Biochemist: The target is nucleoid-associated protein DC005_00350, from bacteria.

Target sequence: MADPHPLQGLLRQAQEMQKRLKALQEEAARERVEGSAGGGLVRVIATAGQEIVQLQIDPSLIDPADPELLADLIASACNDALRKGRDLLQAKMGSATSGLDLSKLTSLFGG

Starting binder sequence: SEEEEEEEIEELEEQLERVREFRRMFSRFADNLRELARKYVKDPEEQEKYIKKIDEIERNVNEILDGMEANIKRRKRLLQ

Structure prediction before any mutation:
């Protein structure tokens, strides 16, 4: 019975719209931010998707007699970078409203 | 400046409305797909597979829209 082509075709278009939105989110999540601590002695590059990409530690902080200071500054710089990444992802996704294709939905629905 | 903040608030409100309109329209599109599945897919087990897939797609889309809406509302709040 059935002509599955109309349902399957429309379902494919719904999946494509979901995939496009996911791609926008993933693209925004790859953007990079920089956090820091200790006046810049520790710098962290992270992604908006909450991955640490790089740590840069000033050699003056590498002191076997005081490993706690280094660890504290690393944690602070990481948290700073991850917070900035969350803010960036949210801002990019909020401003990506033009990627919400209302006219395609209208054409699929007839209005 | 106060003028720049007012313009940014207006832009955020437009973005928020676009997210809400897209959510509403996509929900109606998903409802239409469910109606088509119920009407044209006679095998109950196969029909349920279509319904579950449509539900999954709508849930995934809504999660993304929820994030967009939350961010726009947060940015608006920070300007007020």
């Amino acid at each position: 019975m059935a002509d599955p082509h109309p349902l399957q075709g429309l379902l494919r278009q719904a999946q494509e719209m979901q995939k496009r939105l996911k791609a926008l989110q993933e693209e925004a999540a790859r953007e990079r931010v920089e956090g820091s601590a200790g006046g810049g002695l520790v710098r962290v590059i992270a992604t908006a998707g909450q991955e640490i990409v790089q740590l840069q530690i000033d050699p003056s902080l590498i002191d076997p007699a005081d490993p706690e200071l280094l660890a504290d500054l690393i944690a602070s710089a990481c948290n700073d970078a991850l917070r900035k990444g969350r803010d960036l992802l949210q801002a990019k996704m909020g401003s990506a409203t033009s990627g919400l294709d209302l006219s395609k939905l209208t054409s699929l629905f007839g209005g | 400046s106060e003028e720049e903040e007012e313009e940014e608030i207006e832009e955020l409100e437009e973005q928020l409305e676009r997210v809400r309109e897209f959510r509403r329209m996509f929900s109606r599109f998903a409802d239409n797909l469910r109606e088509l599945a119920r009407k044209y897919v006679k095998d109950p087990e196969e029909q349920e597979k279509y319904i579950k897939k449509i539900d999954e797609i709508e849930r995934n889309v809504n999660e993304i829209l929820d994030g967009m809406e939350a961010n726009i509302k947060r940015r608006k709040r920070l300007l007020q």

Structural biologist: All structures and binding effects discussed here are computed predictions, not measurements.

Biochemist: What do the binder substitutions p.Ile64Met and p.Arg74Leu do?

Structural biologist: The design ranks far worse than the start, with no reliable binding pose. On the binder's second helix, Ile64 originally rests against target Leu21 and Lys22, while Arg74 grazes target Gln90. Flexible methionine may fit less well than branched isoleucine, but either substitution could be responsible.

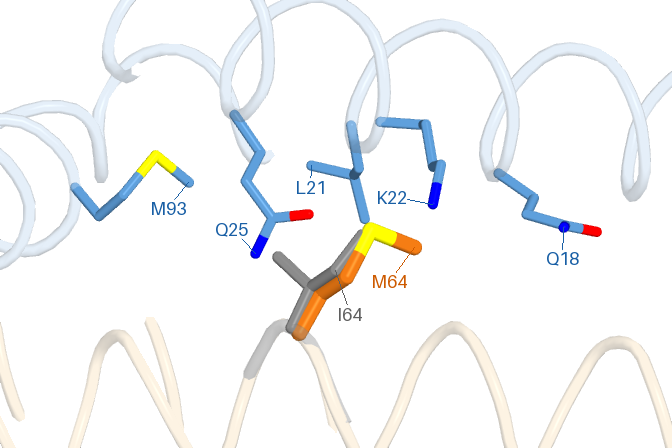
p.Ile64Met overlaid on the starting pose near target Leu21 and Lys22, with the old side chain gray, the new orange and target residues blue. Here and below, any dashes link polar atoms that lie close in one sampled model; the description keeps to bonds found in a majority of the models.

Biochemist: What about p.Phe26Trp, p.Leu33Met and p.Asn71Glu?

Structural biologist: They rank about level with the start, which stays the best design so far. On the first helix, Trp26 adds target Ala14 to its contacts, and Met33 adds target Leu7 and Ala14. Glu71 loses asparagine's hydrogen bond to the target's Gln90 backbone, so gains and losses may cancel.

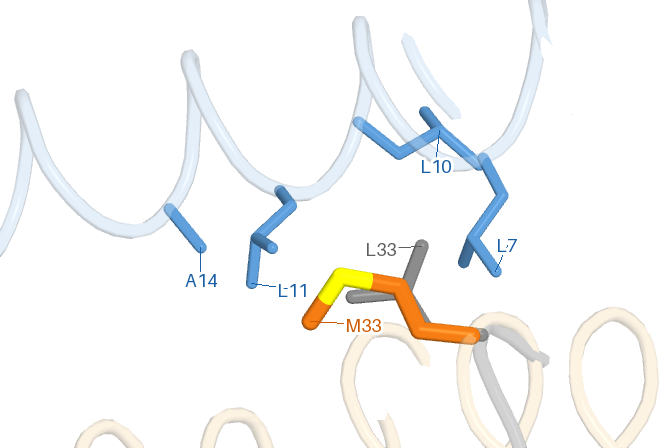
p.Leu33Met beside target Leu7, Leu10, Leu11 and Ala14.

Biochemist: And p.Ile57Met with p.Arg75Thr?

Structural biologist: The calculation strongly disfavors them and finds no dependable pose. Ile57 normally nestles against target Leu11, Ala14 and Gln15, where a longer chain may not fit. Arg75 only brushes the target, but its replacement could also matter.

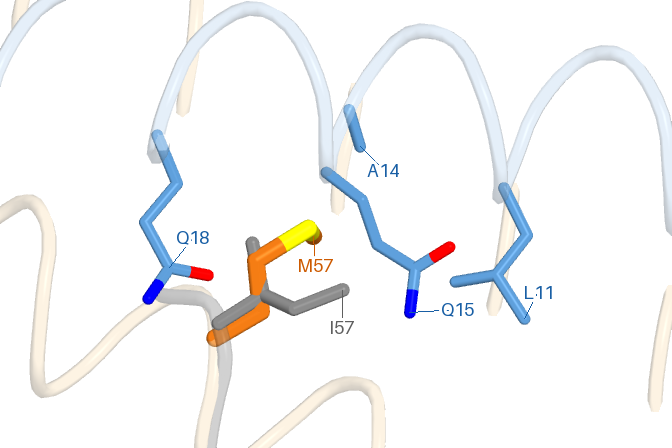
p.Ile57Met overlaid on the starting pose near target Leu11, Ala14 and Gln15.

Biochemist: How do p.Tyr40Phe, p.Asn60Gln and p.Arg75Lys fare?

Structural biologist: Far worse by the score, leaving the binder's placement uncertain. In the start, Asn60 meets target Gln18, while Tyr40 and Arg75 hardly reach the target. These contacts don't explain such a drop from conservative substitutions.

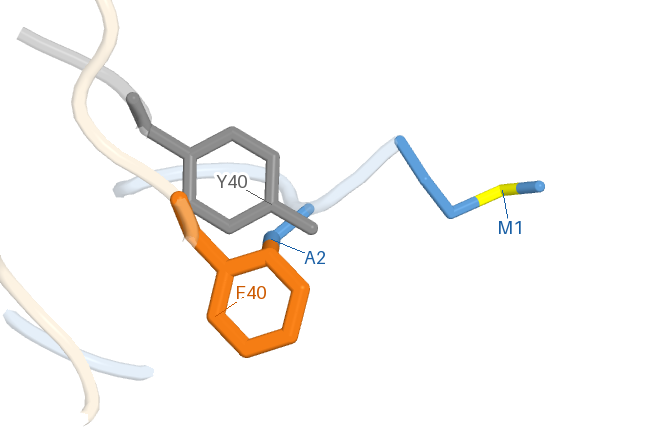
p.Tyr40Phe with target Met1 and Ala2.

Biochemist: Suppose we make p.Leu36Ala, p.Tyr40Leu and p.Lys53Phe?

Structural biologist: That is expected to be a much weaker binder, and no convincing pose emerges. Lys53 originally lies along target Leu11 and Gln15, where a rigid ring may be awkward. Leu36 and Tyr40 only skim the target, though shrinking them might loosen the binder's own fold.

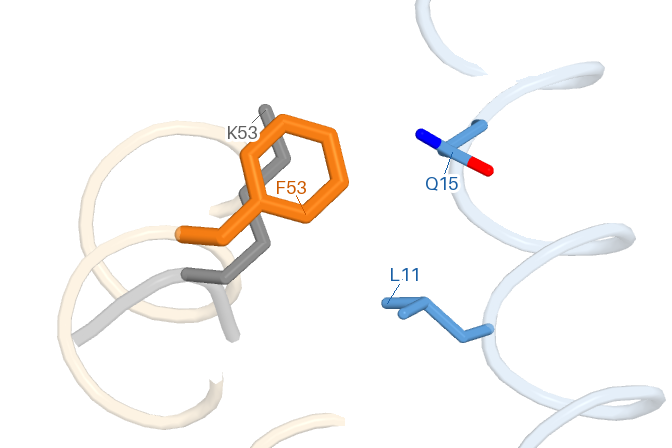
p.Lys53Phe with target Leu11 and Gln15.

Biochemist: What happens with p.Asn71Leu and p.Leu78Glu?

Structural biologist: This ranks better and becomes the best design so far. Leu71 gives up the hydrogen bond to target Gln90 but stays against it and reaches Leu89 and Met93, plausibly a good hydrophobic trade. Position 78, previously without a lasting contact, now puts a negative charge near target Asp87, which is unlikely to help directly.

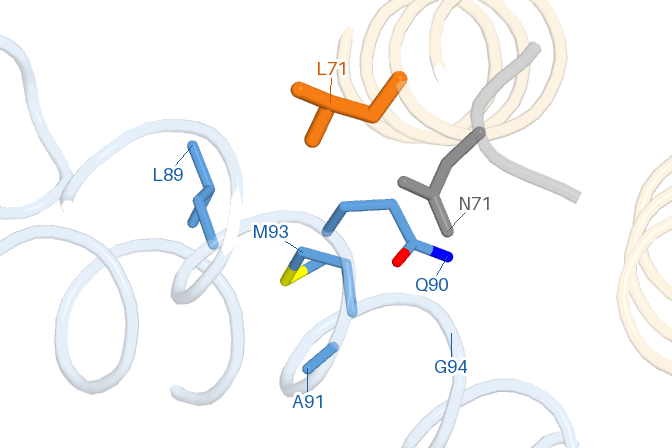
p.Asn71Leu beside target Leu89, Gln90 and Met93.

Biochemist: On that background, what of p.Arg18Tyr, p.Lys53Thr and p.Arg75Tyr?

Structural biologist: They are markedly inferior by the score. Tyr18 trades arginine's hydrogen bond to the target's Thr97 backbone for bonds to the Leu100 and Leu102 backbone. Thr53 loses target Gln15, while Tyr75 keeps Gln90. Binder Val19 also leaves target Thr97, so anchoring there may matter.

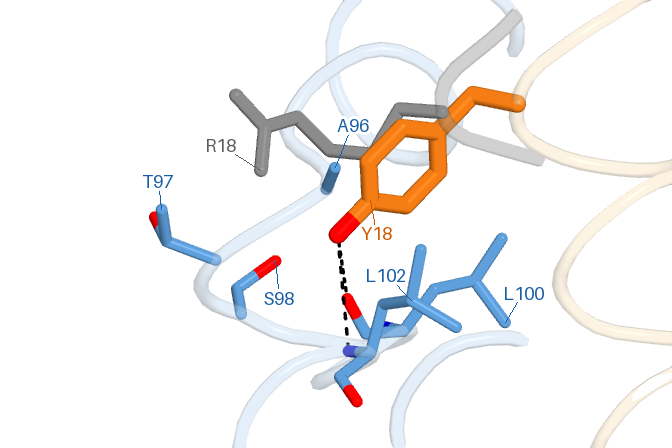
p.Arg18Tyr near target Thr97, Leu100 and Leu102.

Biochemist: How about p.Met25Ser, p.Ile54Phe and p.Ile64Trp?

Structural biologist: The design ranks far worse and has no trustworthy pose. Serine is probably too short for Met25's contacts with target Leu102, Leu105 and Phe109. Aromatic rings might crowd position 54, at the fringe near target Leu11, or position 64, against target Leu21 and Lys22.

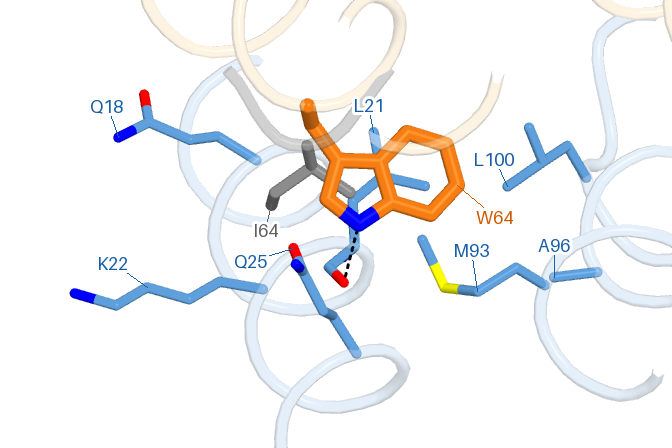
p.Ile64Trp with target Leu21, Lys22 and their neighbors.

Biochemist: What comes of p.Met25Glu, p.Lys53Glu and p.Ile57Val?

Structural biologist: The calculation favors them, making this the best design so far. Their own contacts shrink: Glu25 keeps only target Leu102, Glu53 only Leu11, and Val57 Ala14 and Gln15. However, binder Asn32 and Leu36 pick up target Phe109. The helices may settle differently, though no single substitution can take credit.

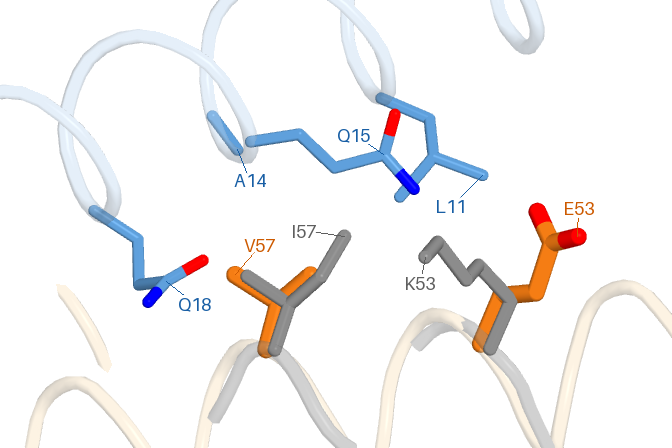
p.Ile57Val and p.Lys53Glu beside target Leu11, Ala14, Gln15 and Gln18.

Biochemist: And adding p.Val19Ile, p.Phe26Trp and p.Gly67Phe?

Structural biologist: That is expected to be a stronger binder, and it takes over as the best design so far. Ile19 stays on target Thr97, and Trp26 extends from Leu102 to Ala14 and Met17. Phe67 reaches target Gln25, Leu89 and Met93, where glycine offered no side chain. Covering more hydrophobic surface is a plausible reason.

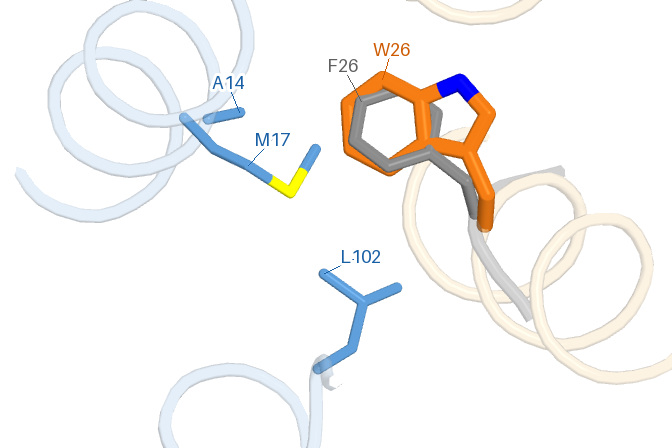
p.Phe26Trp beside target Ala14, Met17 and Leu102.

Biochemist: What do p.Leu33Tyr and p.Tyr50Lys change?

Structural biologist: The ranking hardly moves, so neither is kept. Tyr33 covers target Leu7, Leu10 and Leu11, as leucine does. Lys50 retains target Leu7 but loses Leu11 and the hydrogen bond to Gln8, suggesting that bond is dispensable here.

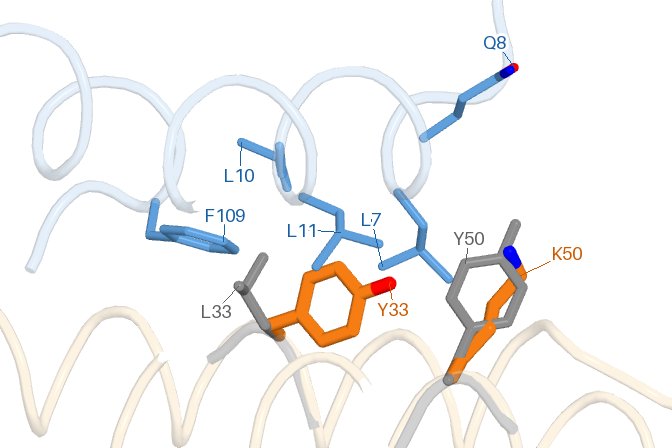
p.Leu33Tyr and p.Tyr50Lys near target Leu7, Gln8, Leu10 and Leu11.

Biochemist: How does p.Gln15Lys with p.Val57Ala compare?

Structural biologist: It ranks far worse. Lys15 loses glutamine's hydrogen bond to the target's Gly94 backbone, along with the Thr97 contact. Ala57 no longer holds target Ala14, Gln15 or Gln18, probably being too small. Both helices thus appear to lose grip.

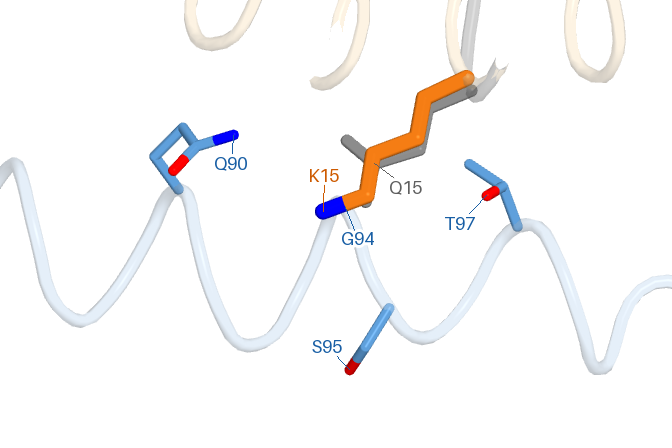
p.Gln15Lys near target Gly94 and Thr97.

Biochemist: What about p.Phe22Trp, p.Asn32Gln and p.Ile72Ser?

Structural biologist: The calculation disfavors them. Trp22 keeps target Met17, Leu100 and Leu102 but loses Asp101, while Gln32 stays on Phe109. Ser72 exchanges contact with target Gly94 for a hydrogen bond to Gln90, and binder Gln15 moves its bond the same way. Leaving Gly94 may be the cost.

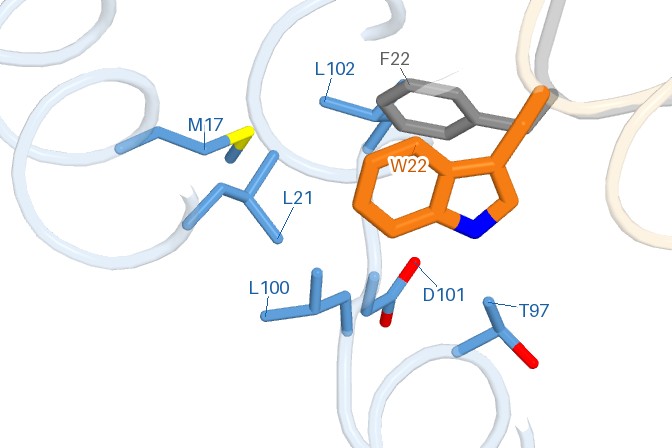
p.Phe22Trp with target Met17, Leu100, Asp101 and Leu102.

Biochemist: And p.Gln15Glu, p.Glu25Met and p.Leu36Met?

Structural biologist: They are inferior by the score. Met25 reaches target Thr106 and Phe109, and Met36 swaps Phe109 for Pro6 and Leu10. Glu15 loses the bond to target Gly94, as expected of a charged carboxylate that cannot donate to a backbone carbonyl. That may outweigh the added contacts.

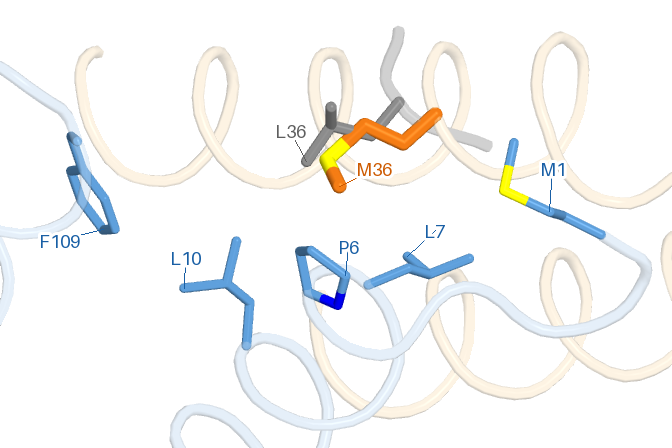
p.Leu36Met near target Pro6, Leu7, Leu10 and Phe109.

Biochemist: Where do p.Trp26Leu, p.Phe67Asp and p.Arg74Asp land?

Structural biologist: About even with the best design so far, which stands. Leu26 keeps only target Leu102, and Asp67 replaces the ring's contacts with a hydrogen bond to target Gln25. Asp74 removes a positive charge near target Arg86. Polar gains may offset the lost packing, so neither aromatic ring looks essential.

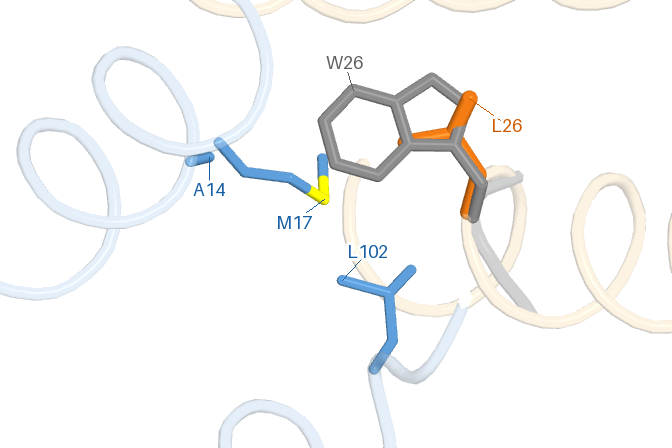
p.Trp26Leu with target Ala14, Met17 and Leu102.

Biochemist: What is the effect of p.Gln15Asn and p.Leu36Tyr?

Structural biologist: The design is expected to be a weaker binder. Tyr36 keeps target Leu7 and Phe109 and adds Pro6. The shorter Asn15 touches target Thr97 but misses the Gly94 hydrogen bond, and binder Ile72 also leaves Gly94. This again suggests that site matters.

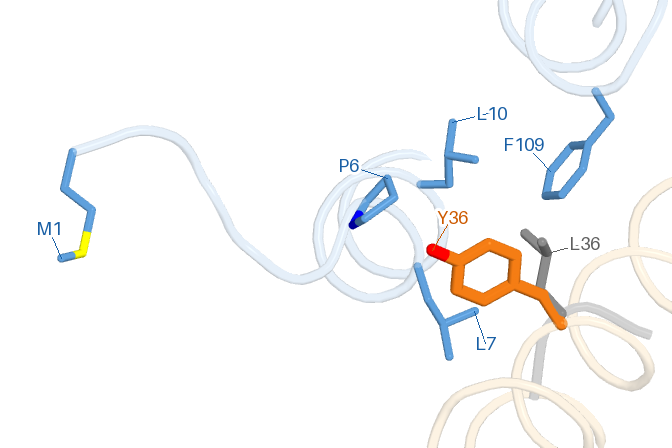
p.Leu36Tyr near target Pro6, Leu7 and Phe109.

Biochemist: Which design ranks highest overall?

Structural biologist: The one combining p.Val19Ile, p.Met25Glu, p.Phe26Trp, p.Lys53Glu, p.Ile57Val, p.Gly67Phe, p.Asn71Leu and p.Leu78Glu. It ranks far better than the start, with a confidently predicted interface.

Its sequence is: SEEEEEEEIEELEEQLERIREFRREWSRFADNLRELARKYVKDPEEQEKYIKEIDEVERNVNEILDFMEALIKRRKRELQ

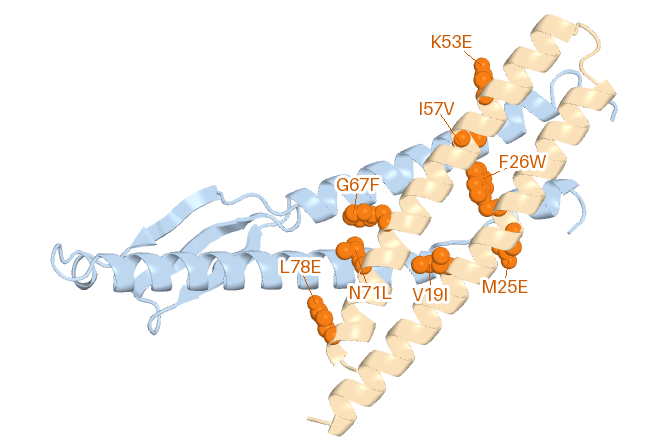
The final complex, with the target pale blue, the binder pale orange and side chains differing from the start as orange spheres.

Biochemist: So what does this target want from a binder?

Structural biologist: The predictions favor two helices presenting a broad hydrophobic face. On the first, binder Phe22, Trp26, Phe29, Leu33 and Leu36 cover target Leu7, Leu10, Leu11, Ala14, Met17, the Leu100 to Leu102 loop, Leu105 and Phe109. On the second, they favor compact branched residues at 57 and 64, facing target Ala14 and Leu21, and hydrophobic ones at 68 and 71, facing target Met93. Positions 26, 33, 50 and 67 appear to allow alternatives.

They also favor keeping binder Gln15 bonded to the target's Gly94 backbone, with Ile72 beside that glycine and Arg18 on target Thr97. Designs with methionine or alanine at 57, methionine or tryptophan at 64, or any tested replacement of Gln15 or Arg75 all rank worse. Those substitutions always come with others, so avoiding them is a precaution drawn from grouped predictions.